The starting design was a nanobody, a single antibody domain of 115 residues. It was placed against a type II toxin-antitoxin system toxin of the RelE/ParE family, from Paratractidigestivibacter sp. Toxins of this kind are normally held in check by a partner antitoxin protein. Both chains are numbered sequentially from their first residue.

Target sequence: MAFNVEVSNEFQANYIEASDYLVRCNESGKAVANLAADVEGLMHLLAEFPRMYPVREEESRKAGIELRATAAGRYILCYHVGEWTVHLYALRHQLPDPGAADWAALAGE

Starting binder sequence: EVQLVESGGGLVQAGESLRLSCAASGSISDITLMGWYRQPPGKQREGVAAITSGGQIGYAESVKGRFAISKANAKNTVYLQMNSLRPEDTAVYYCKVATRYNEYWGQGTQVTVSS

The binder sat mainly against a helical stretch of the target, with neighbouring loop and strand residues at the edges. From its first binding loop, CDR1, Thr32 rested against target Glu40, and Leu33 against target His44 and Leu45. The framework residue Tyr37 lay against target Glu48. From the second loop, CDR2, Thr52 touched target Gly41 and Leu45, while Gln56 covered target Leu42 and its side chain hydrogen-bonded to the backbone of target Ala71. The surface was therefore mixed: small and greasy patches lay beside acidic residues.

Everything below, the structures as well as the effects of the mutations, was computed by models, and nothing has been tested at the bench.

Each candidate was built on the parent sequence, meaning the best design up to that moment.

### Candidate 1: Gly58Lys

The first mutation replaced Gly58, in CDR2 of the binder, with lysine. It was predicted to be strongly deleterious, so the parent sequence stayed as it was. Gly58 had only skimmed target Leu45, Phe49 and Met52, a largely nonpolar corner. With lysine, the model no longer gave a reliable placement for the residue. A plausible reason is that the site depended on glycine having no side chain, and lysine added a long, charged one.

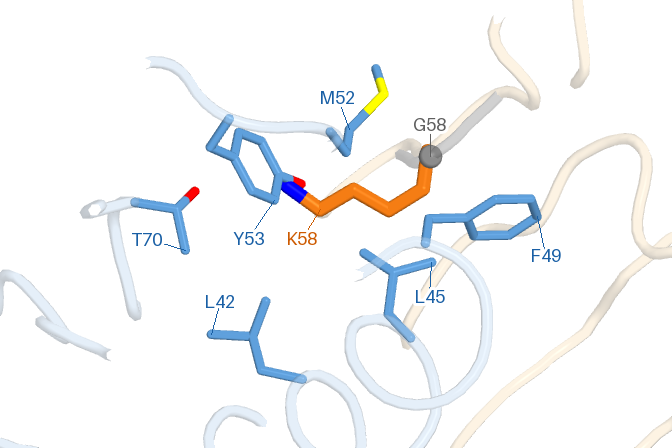
Close-up of Gly58Lys laid onto the earlier design's pose, with the old side chain in gray, the new one in orange, and target residues including Leu45, Phe49 and Met52 in blue. Throughout, dashed lines are the polar contacts of just the one model drawn; the discussion ignores those that don't recur across predictions.

### Candidate 2: Ala50Trp

Here Ala50, also in the binder's CDR2, became tryptophan. Predicted affinity was far lower, and alanine was kept. Ala50 had made only marginal contact with target Leu45 and Phe49. Tryptophan is aromatic and could in principle suit such neighbours, yet its position could not be modelled with confidence. The likeliest explanation is size: tryptophan is much larger than alanine, and the space may not have allowed it.

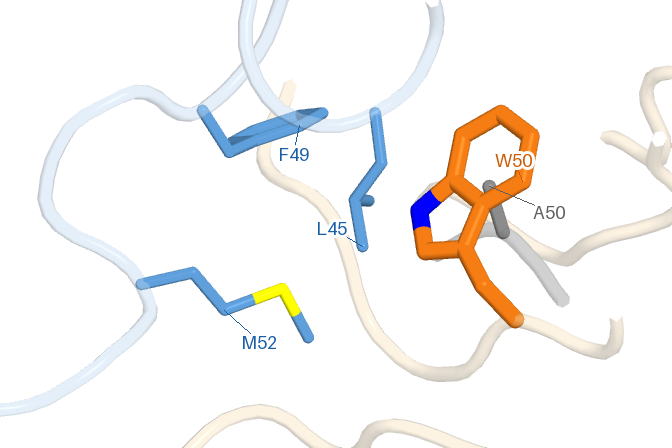
Close-up of Ala50Trp beside target Leu45, Phe49 and Met52.

### Candidate 3: Gly58Tyr

This candidate returned to Gly58 and installed tyrosine. The change was predicted to bind worse, and the parent sequence again went forward unchanged. Glycine's light contacts with target Leu45, Phe49 and Met52 gave way to a side chain whose placement was uncertain. Tyrosine carries no charge, so charge alone could not account for trouble at this position. The added bulk was a more likely cause.

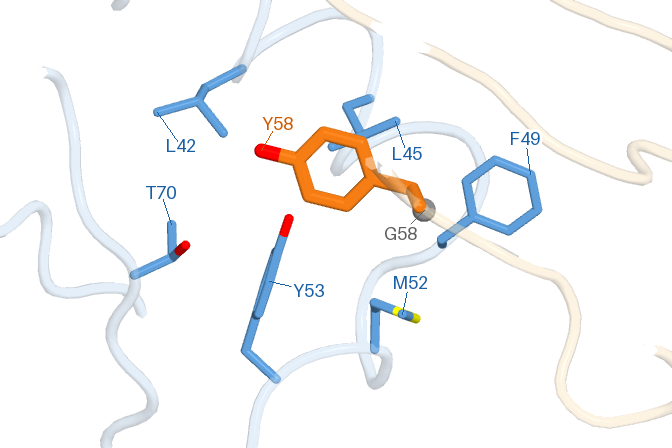
Close-up of Gly58Tyr laid onto the earlier design's pose, near target Leu45, Phe49, Met52 and Tyr53.

### Candidate 4: Thr52Gln

Thr52 of the binder, in CDR2, was changed to glutamine. A large loss in affinity was predicted, and threonine remained. Thr52 had rested against target Gly41 and Leu45, near the middle of the contact surface. No dependable arrangement was found for glutamine there. Since both side chains are polar and uncharged, the extra length of glutamine is the simplest suspect, though the contacts cannot confirm it.

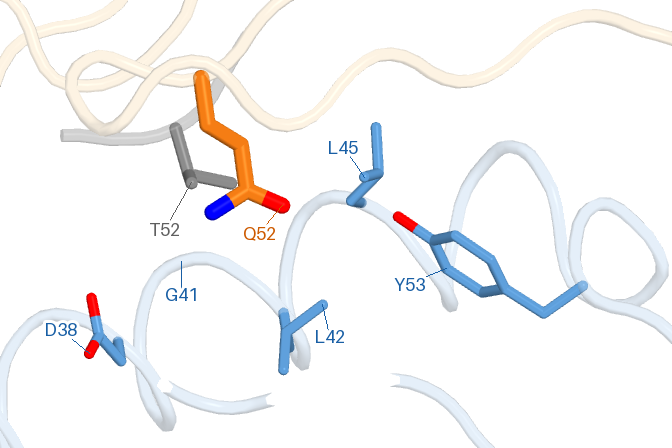
Close-up of Thr52Gln near target Gly41, Leu42 and Leu45.

### Candidate 5: Gln56Asp

In this candidate, the binder's Gln56 became aspartate. The mutation was predicted to be deleterious, and glutamine was retained. Gln56 had covered target Leu42 while its side chain hydrogen-bonded to the backbone of target Ala71. Neither contact could be counted on with aspartate, whose placement was unclear. Aspartate is shorter and negatively charged, so it probably could not replace both the reach and the hydrogen bonding of glutamine.

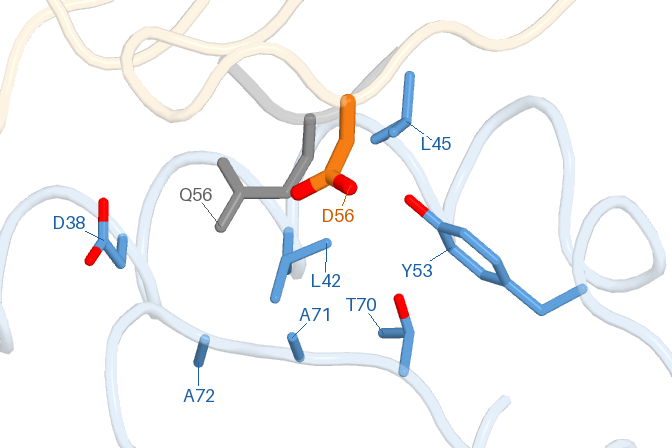
Close-up of Gln56Asp near target Leu42, Thr70 and Ala71.

### Candidate 6: Gly54Lys

Gly54, at another point in the binder's CDR2, was replaced by lysine. The result was predicted to be neutral, so the parent sequence did not change. Glycine had only brushed target Asp38. Lysine gained a hydrogen bond to target Asn34 and lay against target Ala37 and Asp38, and binder Arg100 formed a salt bridge with target Glu40. A positive charge is compatible with this acidic neighbourhood, but the contacts do not explain why the additions brought no predicted gain.

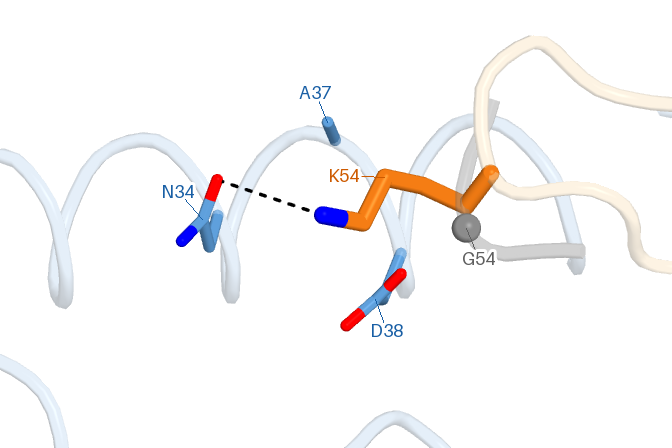
Close-up of Gly54Lys near target Asn34, Ala37 and Asp38.

### Candidate 7: Thr32Val with Ile57Leu

Two mutations were made together: Thr32Val in CDR1 and Ile57Leu in CDR2. The pair was predicted to be strongly beneficial, and both changes entered the parent sequence. Thr32 had touched only target Glu40, whereas Val32 also reached target Ala37 and Gly41. At position 57, light contacts with target Leu45, Met52 and Tyr53 gave way to a hydrogen bond from the binder's backbone to Tyr53.

Elsewhere, binder Gln56 hydrogen-bonded to target Thr70, and binder Glu103 settled against target His44. Valine's nonpolar side chain plausibly suited Ala37 and Gly41, but this candidate could not show how much each mutation contributed.

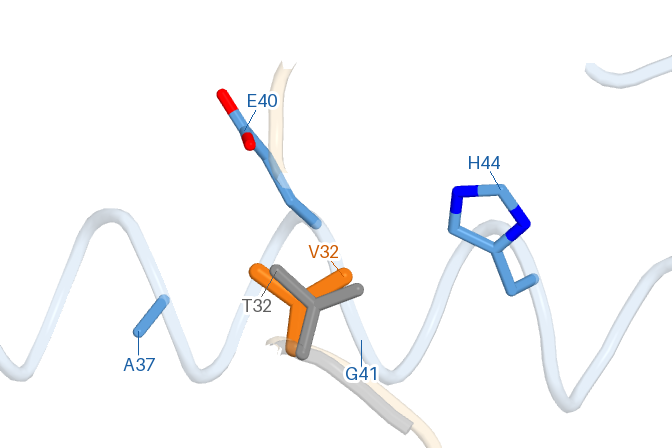
Close-up of Thr32Val near target Ala37, Glu40 and Gly41.

### Candidate 8: Leu33Ile with Gly58Tyr

This double mutant paired Leu33Ile in CDR1 with Gly58Tyr in CDR2. It was predicted to bind far worse, and neither change was kept. Leu33 had lain against target His44 and Leu45; Ile33 touched target Gly41 instead. Tyr58 found contacts with target Leu42 and Tyr53, but the whole binder moved in the model.

The shift brought Tyr37 against target Phe49, a side-chain hydrogen bond from Gln56 to the backbone of target Gly73, and a salt bridge between binder Lys96 and target Glu48. It cost Val32 its contact with target Ala37, and Thr52 its contacts with target Gly41 and Leu45. The new contacts apparently did not make up for the lost ones, and the blame cannot be divided between the two mutations.

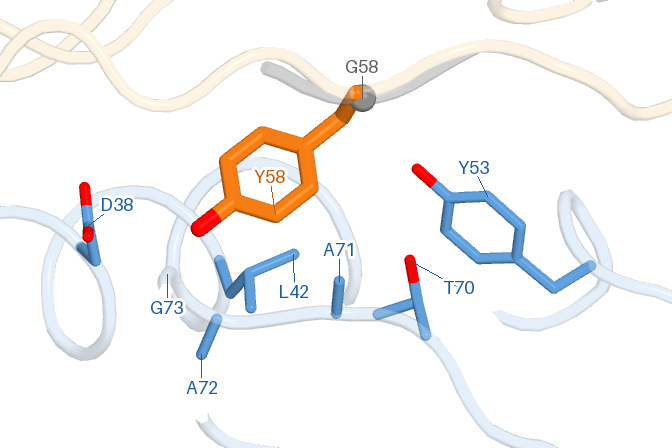
Close-up of Gly58Tyr with the old binder laid onto the new pose, near target Leu42, Tyr53 and Gly73.

### Candidate 9: Leu33Phe

Leu33 of the binder was changed to phenylalanine. Predicted affinity rose, and Phe33 joined Val32 and Leu57 in the parent sequence. The residue touched the same two target residues before and after, His44 and Leu45. Phenylalanine offers a larger, aromatic surface, which probably suited the histidine ring and the greasy leucine. Binder Tyr37 also gained a hydrogen bond to target Glu48, which may have helped.

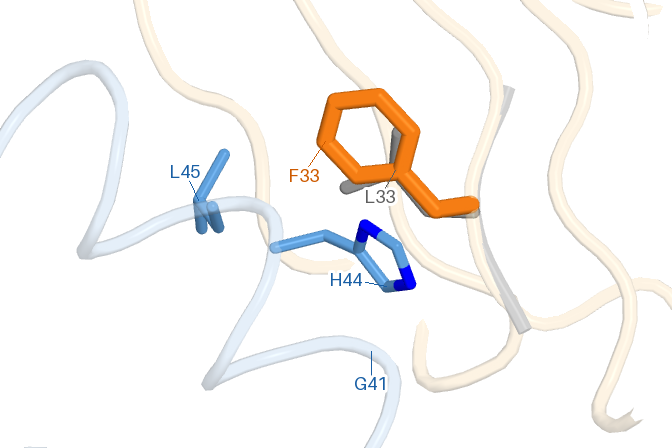
Close-up of Leu33Phe against target Gly41, His44 and Leu45.

### Candidate 10: Ala98Leu

The next mutation fell in the third binding loop, CDR3, where Ala98 became leucine. It was predicted to be deleterious, so alanine stayed. Both side chains lay against target His44. With leucine in place, however, Val32 lost its contact with target Gly41, and Glu103 lost its contact with His44. The larger side chain may have crowded its neighbours, costing more than its own contact returned.

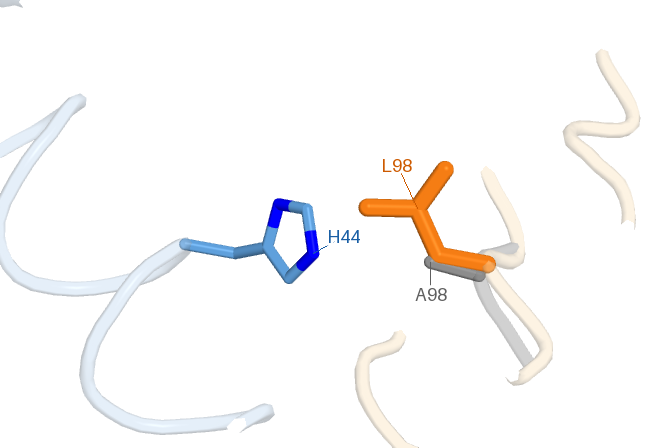
Close-up of Ala98Leu against target His44.

### Candidate 11: Gly58Ile

Position 58 of the binder was tried with isoleucine. The prediction was a large loss, and Gly58 remained in the parent sequence. Isoleucine is nonpolar, as are most of the target residues nearby: Leu45, Phe49 and Met52. Even so, the model could not place it reliably. Matching the greasy character of the neighbours was evidently not enough, which again suggested that any sizeable side chain was poorly accommodated.

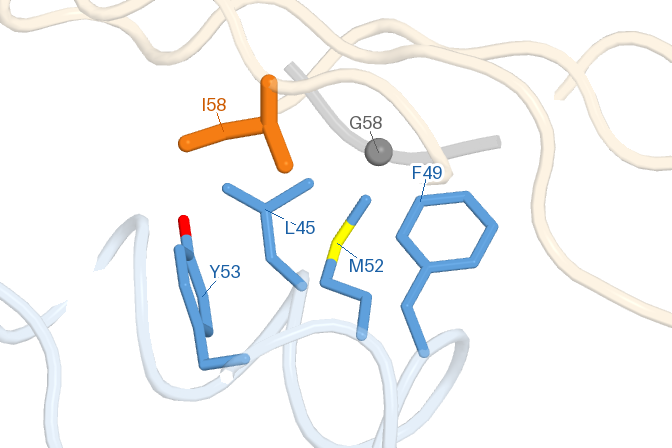
Close-up of Gly58Ile near target Leu45, Phe49, Met52 and Tyr53.

### Candidate 12: Gly54His

Histidine replaced Gly54 in the binder's CDR2. Predicted affinity was essentially unchanged, and glycine was kept. Where glycine had just grazed target Asp38, histidine lay against it and formed a hydrogen bond. Histidine is polar and a reasonable partner for an acidic residue. Yet, as with lysine at this position, a visible new contact brought no predicted advantage, and the contacts do not say why.

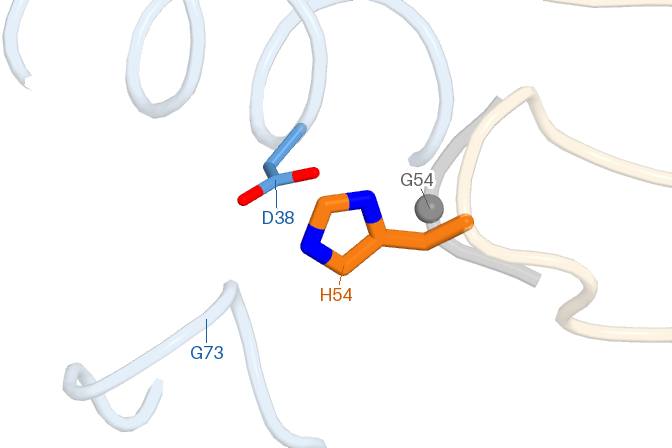
Close-up of Gly54His near target Asp38 and Gly73.

### Candidate 13: Glu103Lys

Glu103, in the binder's CDR3, was changed to lysine, reversing its charge. The swap was predicted to be neutral, and glutamate stayed in the parent sequence. Both residues rested against target His44, and no other contact was seen to change. The contact here probably owed little to the sign of the charge, since either side chain could supply it.

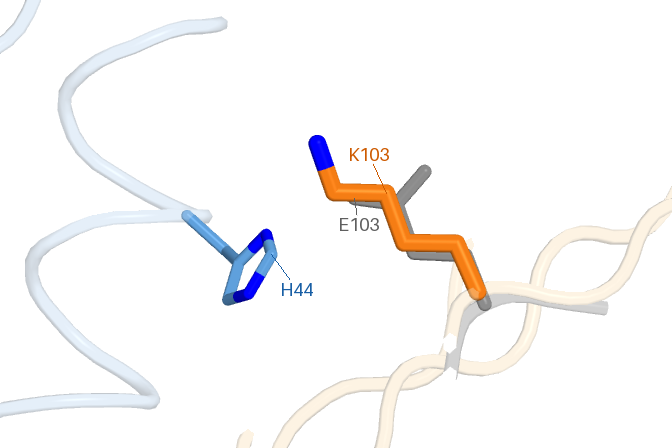
Close-up of Glu103Lys against target His44.

### Candidate 14: Arg100Gly

Arg100, another CDR3 residue of the binder, became glycine. There was no clear change in predicted affinity, and arginine was retained. Arg100 had formed a salt bridge with target Glu40; glycine, lacking a side chain, only just reached that residue. Losing a pairing of opposite charges might have been expected to hurt. The prediction suggested that this one added little overall, for reasons the contacts do not reveal.

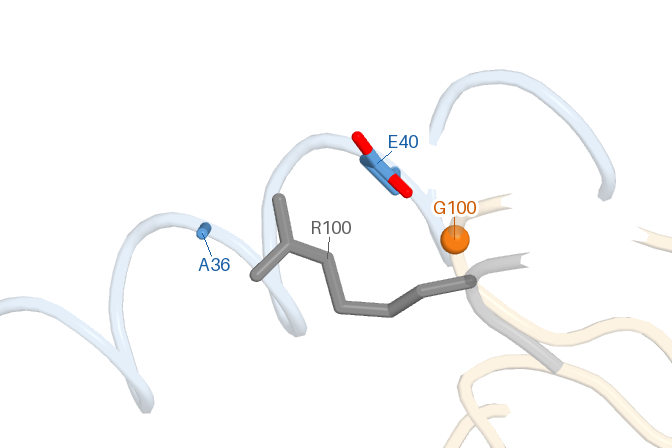
Close-up of Arg100Gly near target Ala36 and Glu40.

### Candidate 15: Val32Thr

This candidate put threonine back at position 32 of the binder, leaving the other accumulated mutations in place. It was predicted to bind far worse, so Val32 stayed. Threonine kept the contacts with target Ala37 and Glu40 but lost the one with target Gly41. The two side chains are similar in size, so valine's nonpolar character is the likely advantage. Tested alone, the reversal also showed that valine mattered in its own right, though it left the contribution of Ile57Leu unmeasured.

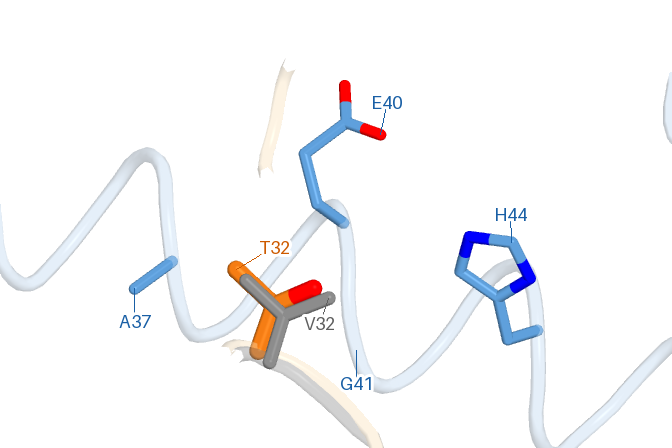
Close-up of Val32Thr near target Ala37, Glu40 and Gly41.

### Candidate 16: Val32Ile with Ala50Arg

Val32Ile in CDR1 was combined with Ala50Arg in CDR2. Together they were predicted to be strongly deleterious, and neither was carried forward. Val32 had held target Ala37, Glu40 and Gly41, while Ala50 had lightly met target Leu45 and Phe49. Both replacements lacked a trustworthy placement. Each was larger than the residue it replaced, so crowding is a fair guess, but the two effects cannot be separated.

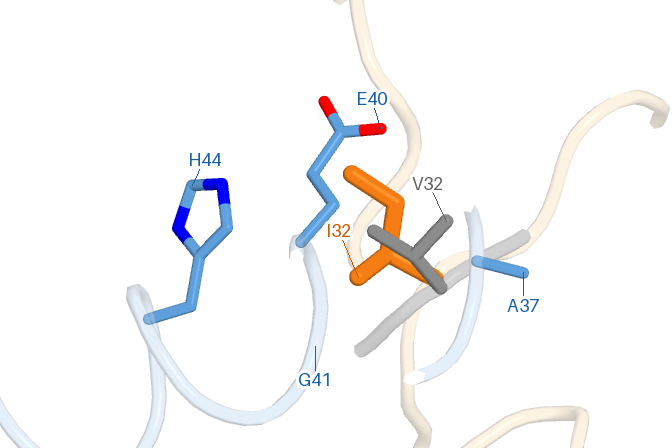
Close-up of Val32Ile near target Ala37, Glu40, Gly41 and His44.

### Candidate 17: Gln56Lys

Lysine was introduced at position 56 of the binder. The mutation was predicted to be beneficial, and Lys56 was added to the parent sequence. Gln56 had covered target Leu42 and hydrogen-bonded to the backbone of target Ala71. Lys56 kept Leu42, added contact with target Tyr53, and hydrogen-bonded to target Thr70 instead. Leu57 also made a backbone hydrogen bond to Tyr53, and binder Lys64 came to rest against target Met52. Lysine's length probably helped it reach Leu42, Tyr53 and Thr70 together.

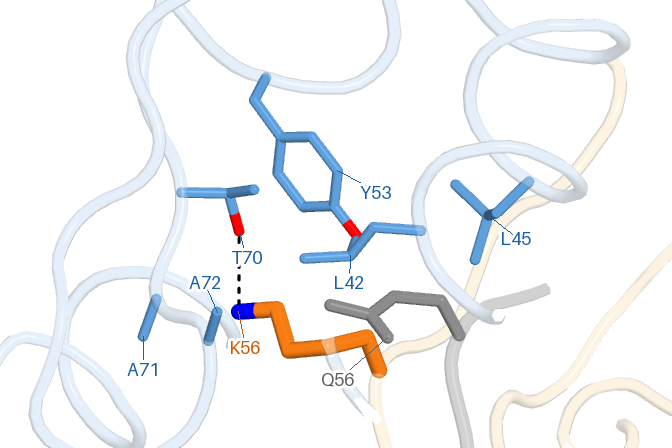
Close-up of Gln56Lys near target Leu42, Tyr53, Thr70 and Ala71.

### Candidate 18: Gly58Ser

Serine took the place of Gly58 in the binder's CDR2. Predicted affinity fell sharply, and glycine was kept. Ser58 did make firmer contact with target Leu45 and Met52. Meanwhile, Tyr37 lost its hydrogen bond to target Glu48, Thr52 lost its contact with Leu45, and Leu57 lost its backbone hydrogen bond to target Tyr53. Even a small side chain seemingly disturbed the surrounding arrangement.

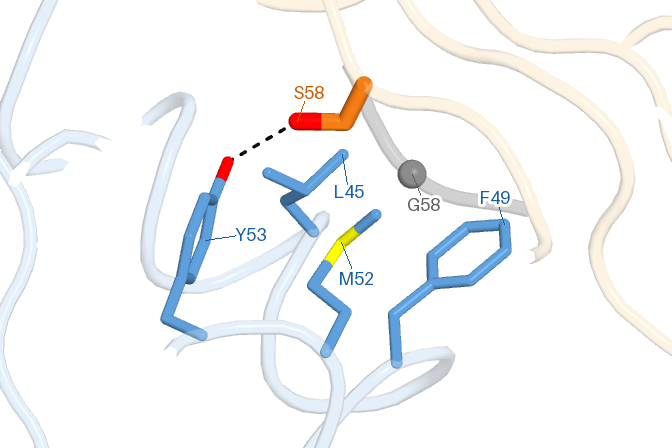
Close-up of Gly58Ser near target Leu45, Phe49, Met52 and Tyr53.

### The resulting design

The best design overall was the parent sequence that came out of the Gln56Lys step. It carried Thr32Val, Leu33Phe, Gln56Lys and Ile57Leu, and its predicted affinity was far higher than that of the starting design.

Final binder sequence: EVQLVESGGGLVQAGESLRLSCAASGSISDIVFMGWYRQPPGKQREGVAAITSGGKLGYAESVKGRFAISKANAKNTVYLQMNSLRPEDTAVYYCKVATRYNEYWGQGTQVTVSS

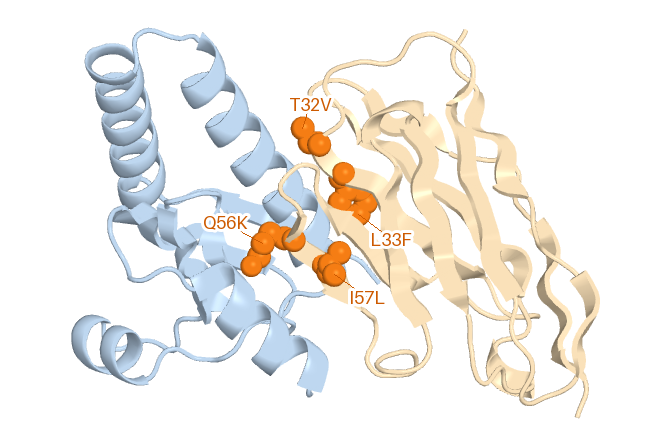
The whole final complex, with the target in pale blue, the binder in pale orange, and the side chains that differ from the start shown as orange spheres.

### What this target wants from a binder

The predictions favored a compact, nonpolar residue at binder position 32, against target Ala37, Glu40 and Gly41. Valine was clearly preferred to threonine; isoleucine was tried only alongside another mutation, so its own effect stayed open. At position 33, they favored a broad aromatic side chain, phenylalanine, over leucine against target His44 and Leu45.

At position 56, a long side chain that could cover target Leu42 and hydrogen-bond nearby did best: lysine was favored over glutamine, and the short, acidic aspartate was disfavored. Leucine at position 57 arrived in a successful pair, so its separate value remained unproven. Thr52 was better left alone than lengthened to glutamine.

The predictions warned most consistently against filling position 58. Lysine, tyrosine, isoleucine and serine all fared worse than glycine there when tried alone. Bulk at position 50 also looked risky, clearly so for tryptophan and less certainly for arginine, which was tested only in a pair. At position 98, alanine was preferred to leucine.

Positions 54, 100 and 103 were tolerant of the changes tried, even when a hydrogen bond or salt bridge appeared or vanished. For this target, the predictions rewarded well-matched side chains at the centre of the interface more than extra polar contacts at those three positions.